The binder was modelled against a mostly helical surface on a PII-uridylyltransferase/glutamine-synthetase adenylyltransferase domain-containing protein from unclassified Deltaproteobacteria. That surface mixed tyrosine rings and aliphatic side chains with charged and small polar groups.

Target sequence, possibly one domain of the protein: MNLEECSNLPGWELVEKGICDLRDGRLTEHSWLVTCAVTRLRALGLEIPNAEAGSTEAELQLYRLLVSSEVSDPYYRYNSMLRRLVSFEQALEAVVWRERRAAASDRPELASVQSS

Starting minibinder, 93 residues: MKEEIRELLKSEKLNMKDKRLLILLLAHAEVNPISEEKEKKIAKYANEVLELVENNASDEEIRKVFKKIGKVALKIGDEPFKKGIKAQLKEIQ

Co-folded model of the target and the binder:
Amino acid sequence: MNLEECSNLPGWELVEKGICDLRDGRLTEHSWLVTCAVTRLRALGLEIPNAEAGSTEAELQLYRLLVSSEVSDPYYRYNSMLRRLVSFEQALEAVVWRERRAAASDRPELASVQSS
Amino acid sequence: MKEEIRELLKSEKLNMKDKRLLILLLAHAEVNPISEEKEKKIAKYANEVLELVENNASDEEIRKVFKKIGKVALKIGDEPFKKGIKAQLKEIQ
């Protein structure tokens, strides 16, 4: 998966920031947001370093930061960030499956060995 | 109180919407003091939910006790926290 191909997907600005923060070892709202979905994002082809917490722990840490940062409505921001992350995941998944289907059509013999 | 909530967060029988109520409460409790009385009530109800989960009780029975945790949580935080708890209680319906 090419990072430039992600730049037009909804929510990329949050995910890109989170990956950069993780790469630099910074624990921020965006780093915890990306960690919430790290397994799925990696499965979809993103290189995500240093994200080791499970999704429940990552959501806890994200909300903790929002409460501590004196955001005026931490729950609204928390929910908004999670919804945008889901939108990004869905958009990325659609791109990945279109690319995999196109590749299978270019190689019909390989497509015929694909399991059910 | 926090131990019981963390144990509930490990459960595969609770869906993520249920867990978000617990996440809000646990994160609040890690930053803000909560009266001993309210901590004991939440711990009691959390243990009741854990017991119901272990005994494969119906979702309705589990949800009924789970909502009591939310009711106590509505009495412990500021308005932004209460707003979040109210929203999550609606999601559990």

On the target, S55, T56, E59, L60, Y63, R64, V67, Y75, Y78 and L82 formed the helical part of the site, while S72 and D73 lay in a loop. Every structure and effect on binding below came from computation, not experiment.

Each trial changed the best design so far, the incumbent, and was compared with it. The starting design held that role first, although it had no reliably modelled position on the target.

## Trial 1: L26T and Q88S

L26T with Q88S was flagged as a predicted affinity loss. Binder helix 2 traded a leucine for a smaller, more polar threonine, and the amide in helix 5 became a short hydroxyl side chain. Neither design docked convincingly, so contacts could not explain the result, and the starting design stayed.

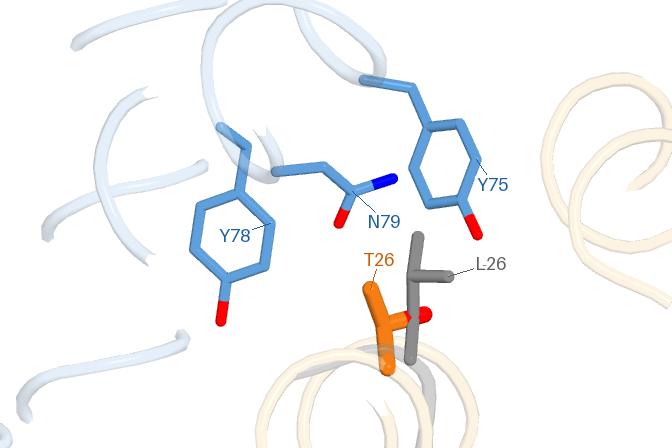
L26T near target Y75, Y78 and N79, with the old binder laid onto the new pose; close-ups show old side chains in gray, new ones in orange and target residues in blue. The close-ups each come from a single predicted structure, whose polar contacts are dashed; only those that persist from model to model count as bonds in the text.

## Trial 2: M16H and Q88K

The M16H/Q88K variant was expected to lose affinity. It replaced a flexible, hydrophobic methionine in helix 2 with a polar ring and put a positive charge in helix 5. The binder's placement remained uncertain, and the pair was dropped.

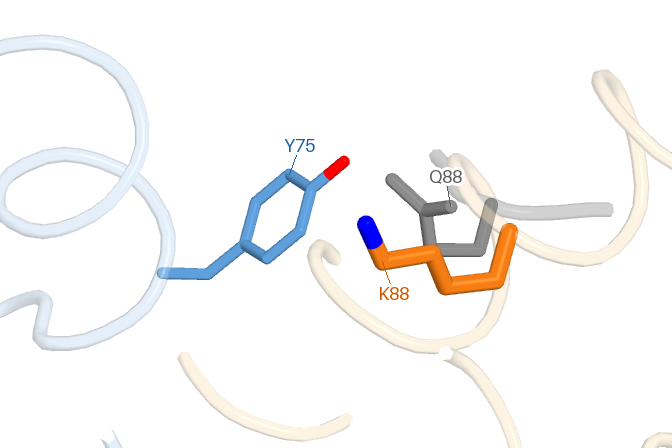
Binder change Q88K, shown with target Y75.

## Trial 3: L26K and P80M

The L26K/P80M variant bound worse in the prediction. Lysine put a charge in place of a greasy helix 2 side chain, while methionine removed proline's backbone constraint in helix 5. There was no trustworthy interface to interpret, and neither change was kept.

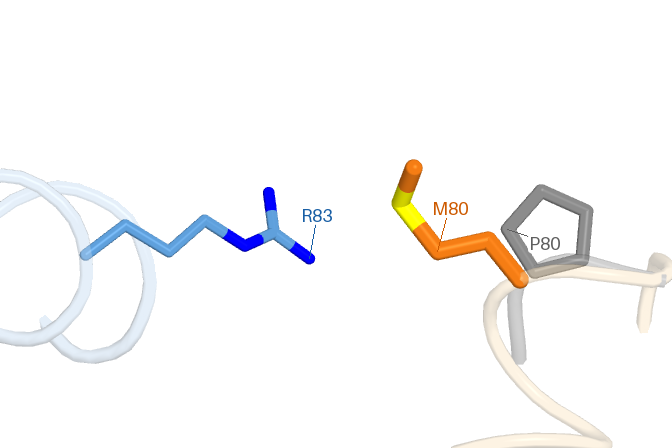
P80M near target R83, with the old binder laid onto the new pose.

## Trial 4: K19R and E30D

K19R with E30D drew a flag for lower predicted affinity. Both helix 2 changes preserved charge, but arginine has a broader charged tip than lysine, and aspartate has less reach than glutamate. Without a dependable model of the complex, the cause stayed unclear and the incumbent stood.

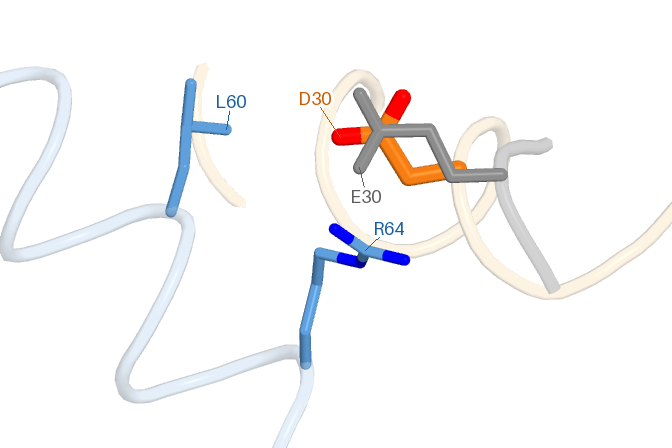
Binder change E30D, shown with target L60 and R64.

## Trial 5: L24K and G84E

L24K with G84E was forecast to cost affinity. The pair put a positive charge in place of a helix 2 leucine and a negative one in place of a helix 5 glycine. The binder still found no settled orientation, so neither charge could be tied to the loss. Both were discarded.

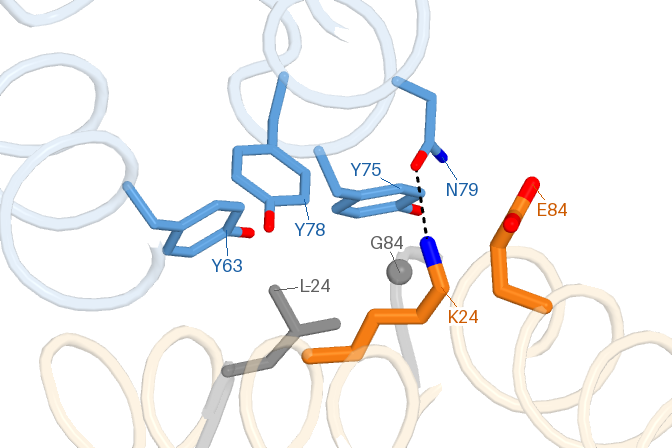
L24K and G84E, shown with target Y63, Y75, Y78 and N79.

## Trial 6: R20H and A27S

The R20H/A27S variant was modelled as a weaker binder. In helix 2, a long cation became a shorter, mostly neutral ring, and alanine acquired a hydroxyl. No reliable contacts emerged to account for the outcome, and the pair was set aside.

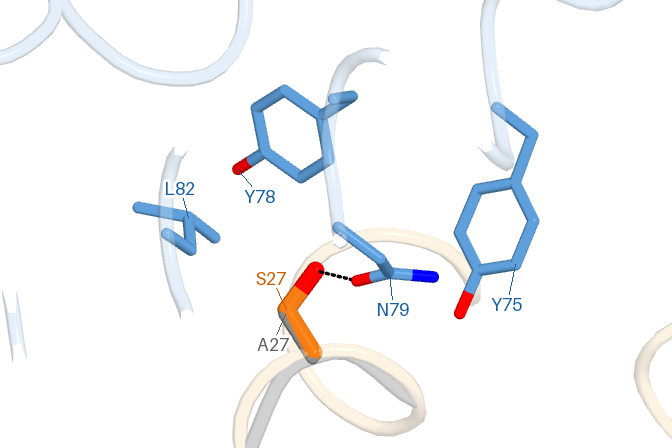
A27S near target Y75, Y78, N79 and L82, with the old binder laid onto the new pose.

## Trial 7: R20L and A87P

R20L with A87P was flagged for a computed drop in affinity. Leucine removed a charge from helix 2, and proline, which cannot donate a backbone hydrogen bond, entered helix 5. Helix distortion was conceivable, but the docking was too uncertain to support an explanation. The incumbent remained.

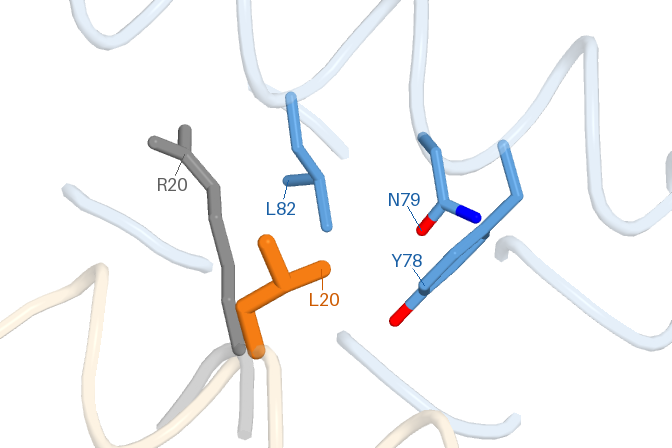
R20L near target Y78, N79 and L82, with the old binder laid onto the new pose.

## Trial 8: E30K

The E30K variant was predicted to lose affinity and was not kept. This charge reversal in helix 2 came alone, so the loss belonged to it, although neither design was placed well enough to identify a partner on the target.

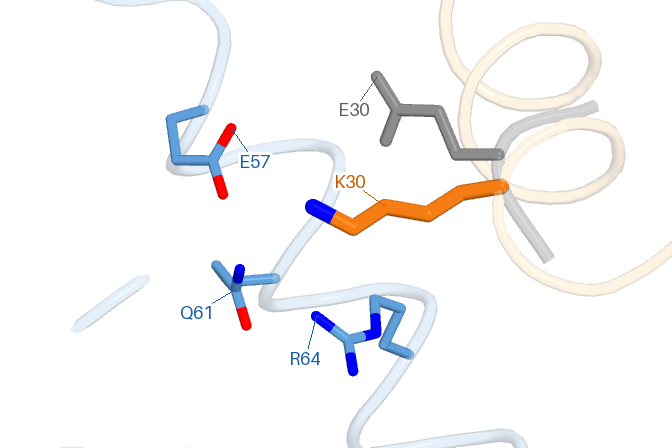
E30K near target E57, Q61 and R64, with the old binder laid onto the new pose.

## Trial 9: E30R

The E30R variant bound worse by computation, again without a credible docked arrangement. With both lysine and arginine falling behind glutamate, the reasonable inference was that positive charge suited this helix 2 position poorly. E30 stayed.

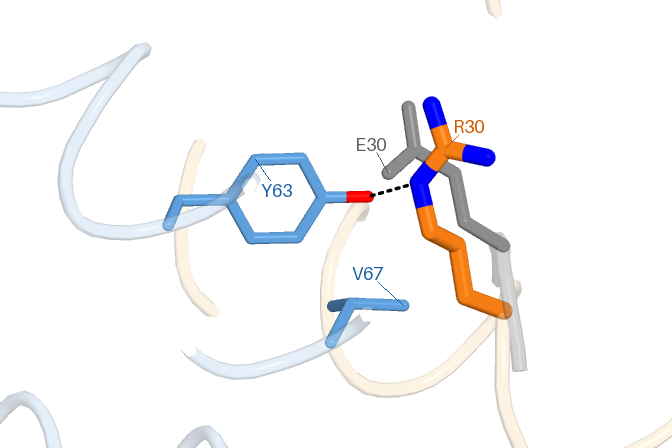
E30R near target Y63 and V67, with the old binder laid onto the new pose.

## Trial 10: L50I and Q88E

L50I with Q88E was flagged as a predicted affinity gain, and the binder now had a well-defined position on the target. Binder E88, in helix 5, hydrogen-bonded to target Y75 and rested against it. I50, in helix 3, made no consistent target contact.

A carboxylate is a good acceptor for a tyrosine hydroxyl, which made E88 the more obvious explanation. Still, I50 could have helped through the binder's own packing, and neither change was tested alone. Both went into the new incumbent.

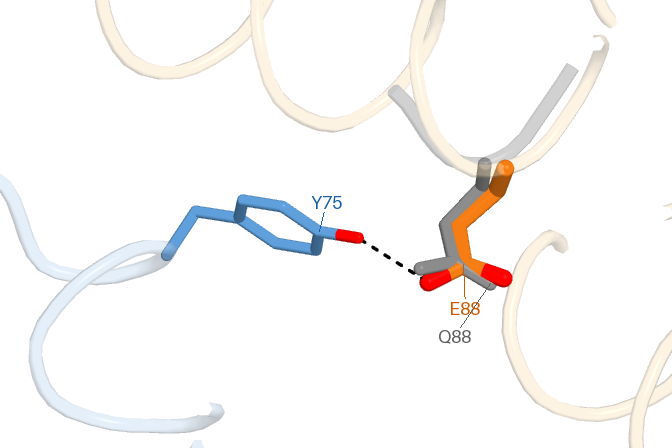
Binder change Q88E, shown with target Y75.

## Trial 11: R20Y

The R20Y variant was expected to lose a great deal of affinity. In the incumbent, R20 in binder helix 2 formed a salt bridge with target E59. With tyrosine there, the binder could no longer be placed reliably. A neutral ring cannot replace that charge pairing, so the bridge was probably an important anchor. R20 was retained.

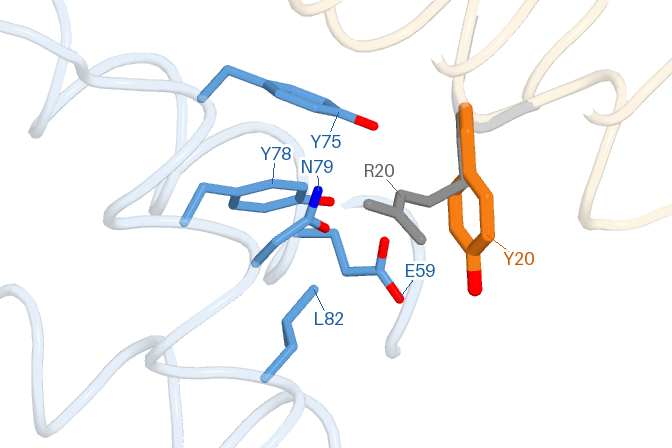
R20Y near target E59, Y75, Y78, N79 and L82, with the variant laid onto the earlier design's pose.

## Trial 12: L24V and E88D

The L24V/E88D variant bound far worse in the model. Binder L24 had lain against target Y63 and Y75, while E88 had hydrogen-bonded to Y75. Each replacement was a carbon shorter, and the defined binding mode disappeared. Lost reach toward the tyrosines was a plausible cause, though it could not be assigned to either change. Both were rejected.

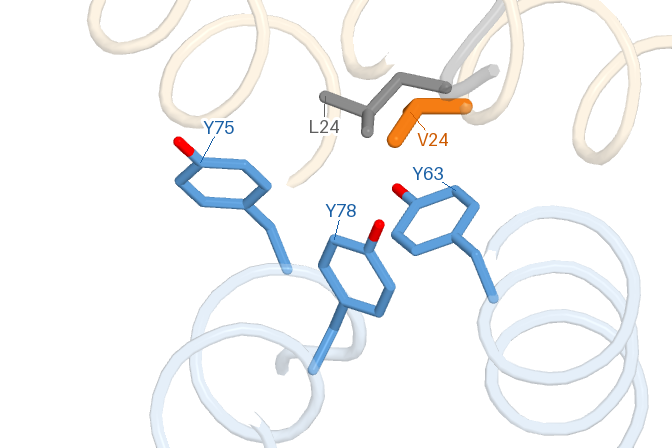
L24V near target Y63, Y75 and Y78, with the variant laid onto the earlier design's pose.

## Trial 13: K83N

K83N was flagged for higher predicted affinity. Neither lysine nor asparagine at this helix 5 position touched the target consistently, but binder M16, in helix 2, gained a contact with target T56. The benefit was presumably indirect, perhaps a small shift in how the binder sat. N83 was carried forward.

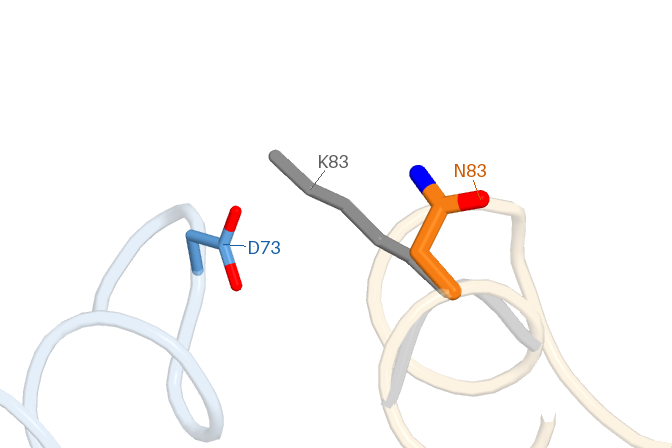
Binder change K83N, shown with target D73.

## Trial 14: H28Y

The H28Y variant was predicted to give up affinity. Neither ring at this helix 2 position made a lasting target contact, and the only difference in contacts was a new one between binder M16 and target E59. That did not explain the loss, and it showed that an added contact need not mean a better design. H28 stayed.

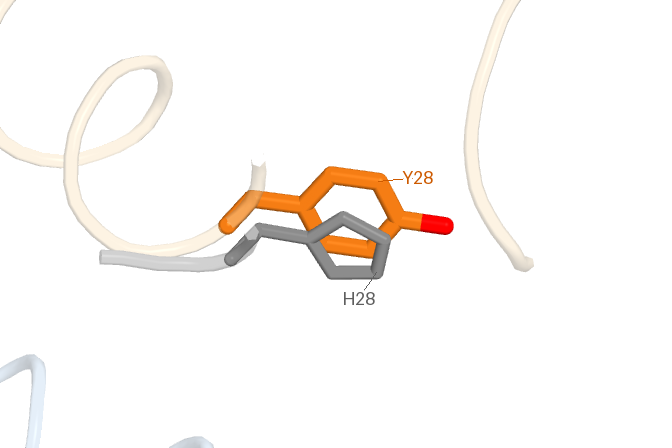
Binder change H28Y, with no target residue close enough to be drawn.

## Trial 15: L24F and A87H

The L24F/A87H variant was computed to bind much more weakly, although its interface looked richer. Binder F24 kept leucine's contacts with target Y63 and Y75 and also reached Y78. H87, in helix 5, kept alanine's contact with Y75 and added a hydrogen bond to it.

Meanwhile, binder R6 came close to target R64, pairing like charges. That repulsion may have contributed, as may crowding of the larger rings around Y75, but the contacts did not settle it. Neither change was kept.

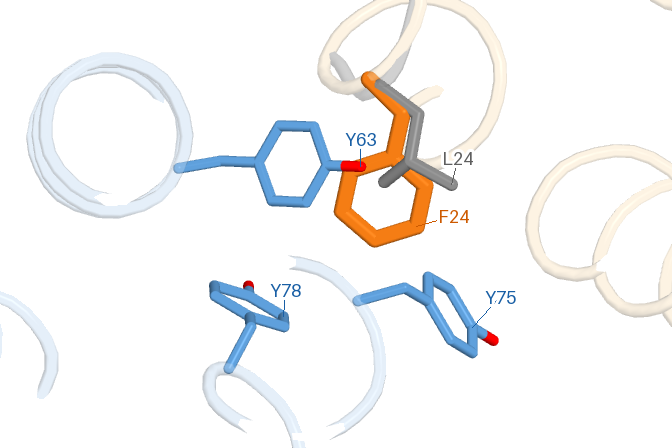
Binder change L24F, shown with target Y63, Y75 and Y78.

## Trial 16: F81L and E88D

F81L with E88D was flagged as a large predicted loss. Both lay in binder helix 5, where F81 had only grazed target Y63 and E88 had hydrogen-bonded to Y75. The variant lost its clear placement and was dropped.

This was the second steep fall involving E88D, suggesting that aspartate was too short to engage Y75 properly. It had a companion change each time, however, and removing the F81 ring could also have disturbed the binder's fold.

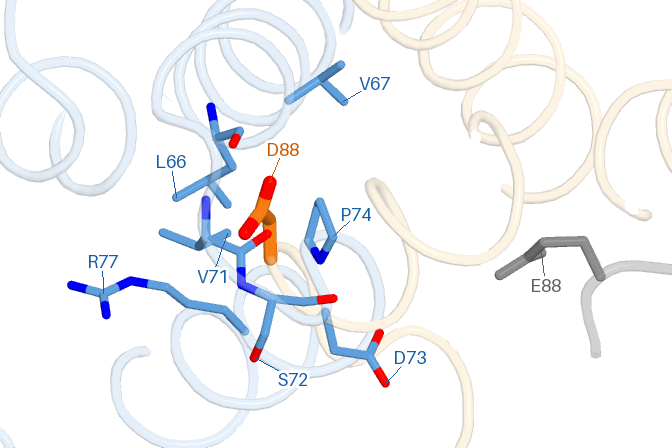
E88D near target V67, S72, D73 and P74, among others, with the variant laid onto the earlier design's pose.

## Trial 17: E7K and L24I

The E7K/L24I variant was expected to gain affinity. Position 7, in helix 1, had no steady contact with the target before or after. I24 kept leucine's contacts with target Y63 and Y75, offering the same hydrophobic bulk with a different branch point.

Elsewhere, helix 2 seemed to resettle. Binder M16 picked up target E59 and I23 picked up Y63, while A27 lost R64 and V31 lost V67. Binder R6 also approached target R64 again, so that repulsion alone was unlikely to explain the large loss in trial 15. Both changes joined the incumbent, with their separate contributions unknown.

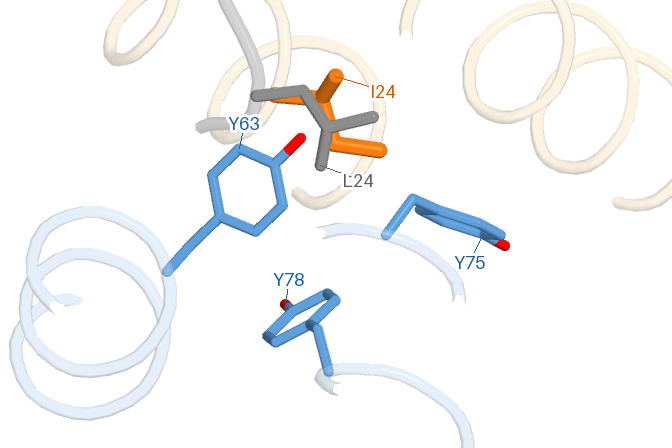
Binder change L24I, shown with target Y63, Y75 and Y78.

## Trial 18: A27L

The A27L variant bound far worse in the prediction. Binder A27, in helix 2, had sat against target Y63, and with leucine in its place no convincing complex formed. The likely reading was that leucine extended too far for the space between the helices. The incumbent kept its alanine.

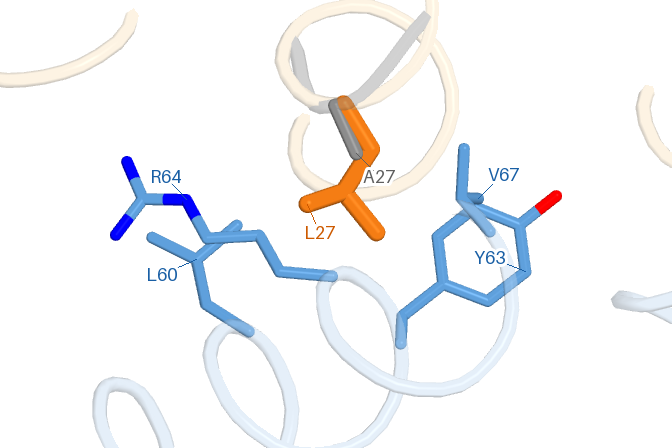
A27L near target L60, Y63, R64 and V67, with the variant laid onto the earlier design's pose.

## Trial 19: A27V and A43G

A27V with A43G was flagged as a computed gain in affinity. Where alanine had touched only target Y63, binder V27 also met R64 and V67, and binder V31 recovered its contact with target V67. Position 43, in helix 3, made no stable target contact as either alanine or glycine.

Valine apparently filled space that alanine left open, without leucine's extra length. A43G could still have contributed indirectly, and both changes were kept.

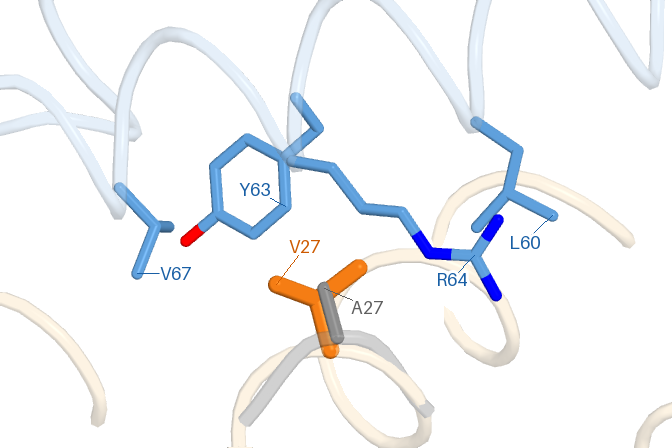
Binder change A27V, shown with target L60, Y63, R64 and V67.

## What the predictions favored

The best design overall came from trial 19 and carried E7K, L24I, A27V, A43G, L50I, K83N and Q88E. It had a confidently modelled interface and was predicted to bind far better than the start.

Final sequence: MKEEIRKLLKSEKLNMKDKRLLIILLVHAEVNPISEEKEKKIGKYANEVIELVENNASDEEIRKVFKKIGKVALKIGDEPFKNGIKAELKEIQ

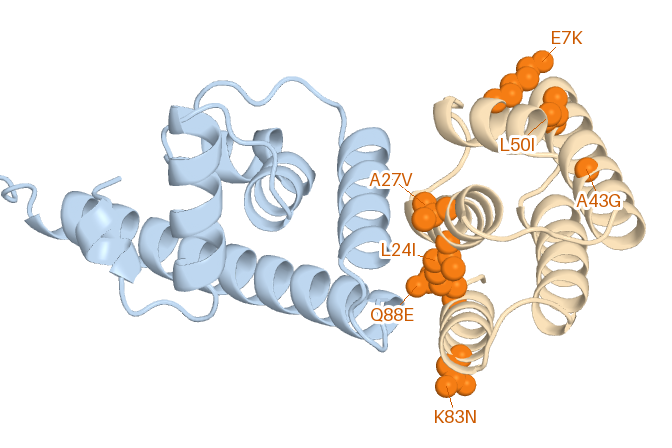
The whole final complex, with the target in pale blue, the binder in pale orange and side chains that differ from the start as orange spheres.

Binder helix 2 carried most of the interface, and the predictions favored closely fitting aliphatic side chains along it. I23 lay against target E59, L60 and Y63, I24 against Y63 and Y75, V27 against Y63, R64 and V67, and V31 against V67. At one end, binder L9 and M16 covered target T56, to which K19 hydrogen-bonded.

Complementary charges flanked this strip, with binder R20 bridging to target E59 and binder E30 to target R64. From helix 5, the models favored a small A87 and a full-length, hydrogen-bonding E88 against target Y75.

The clearest things to avoid, each tested alone, were tyrosine at binder position 20 or 28, leucine at 27 and positive charge at 30, the last judged before the binder docked reliably. Aspartate at 88, valine or phenylalanine at 24, and histidine at 87 were also suspect, though only tried in pairs. Overall, the predictions favored matched charges and side chains just large enough to fit against the target's Y63, V67 and Y75.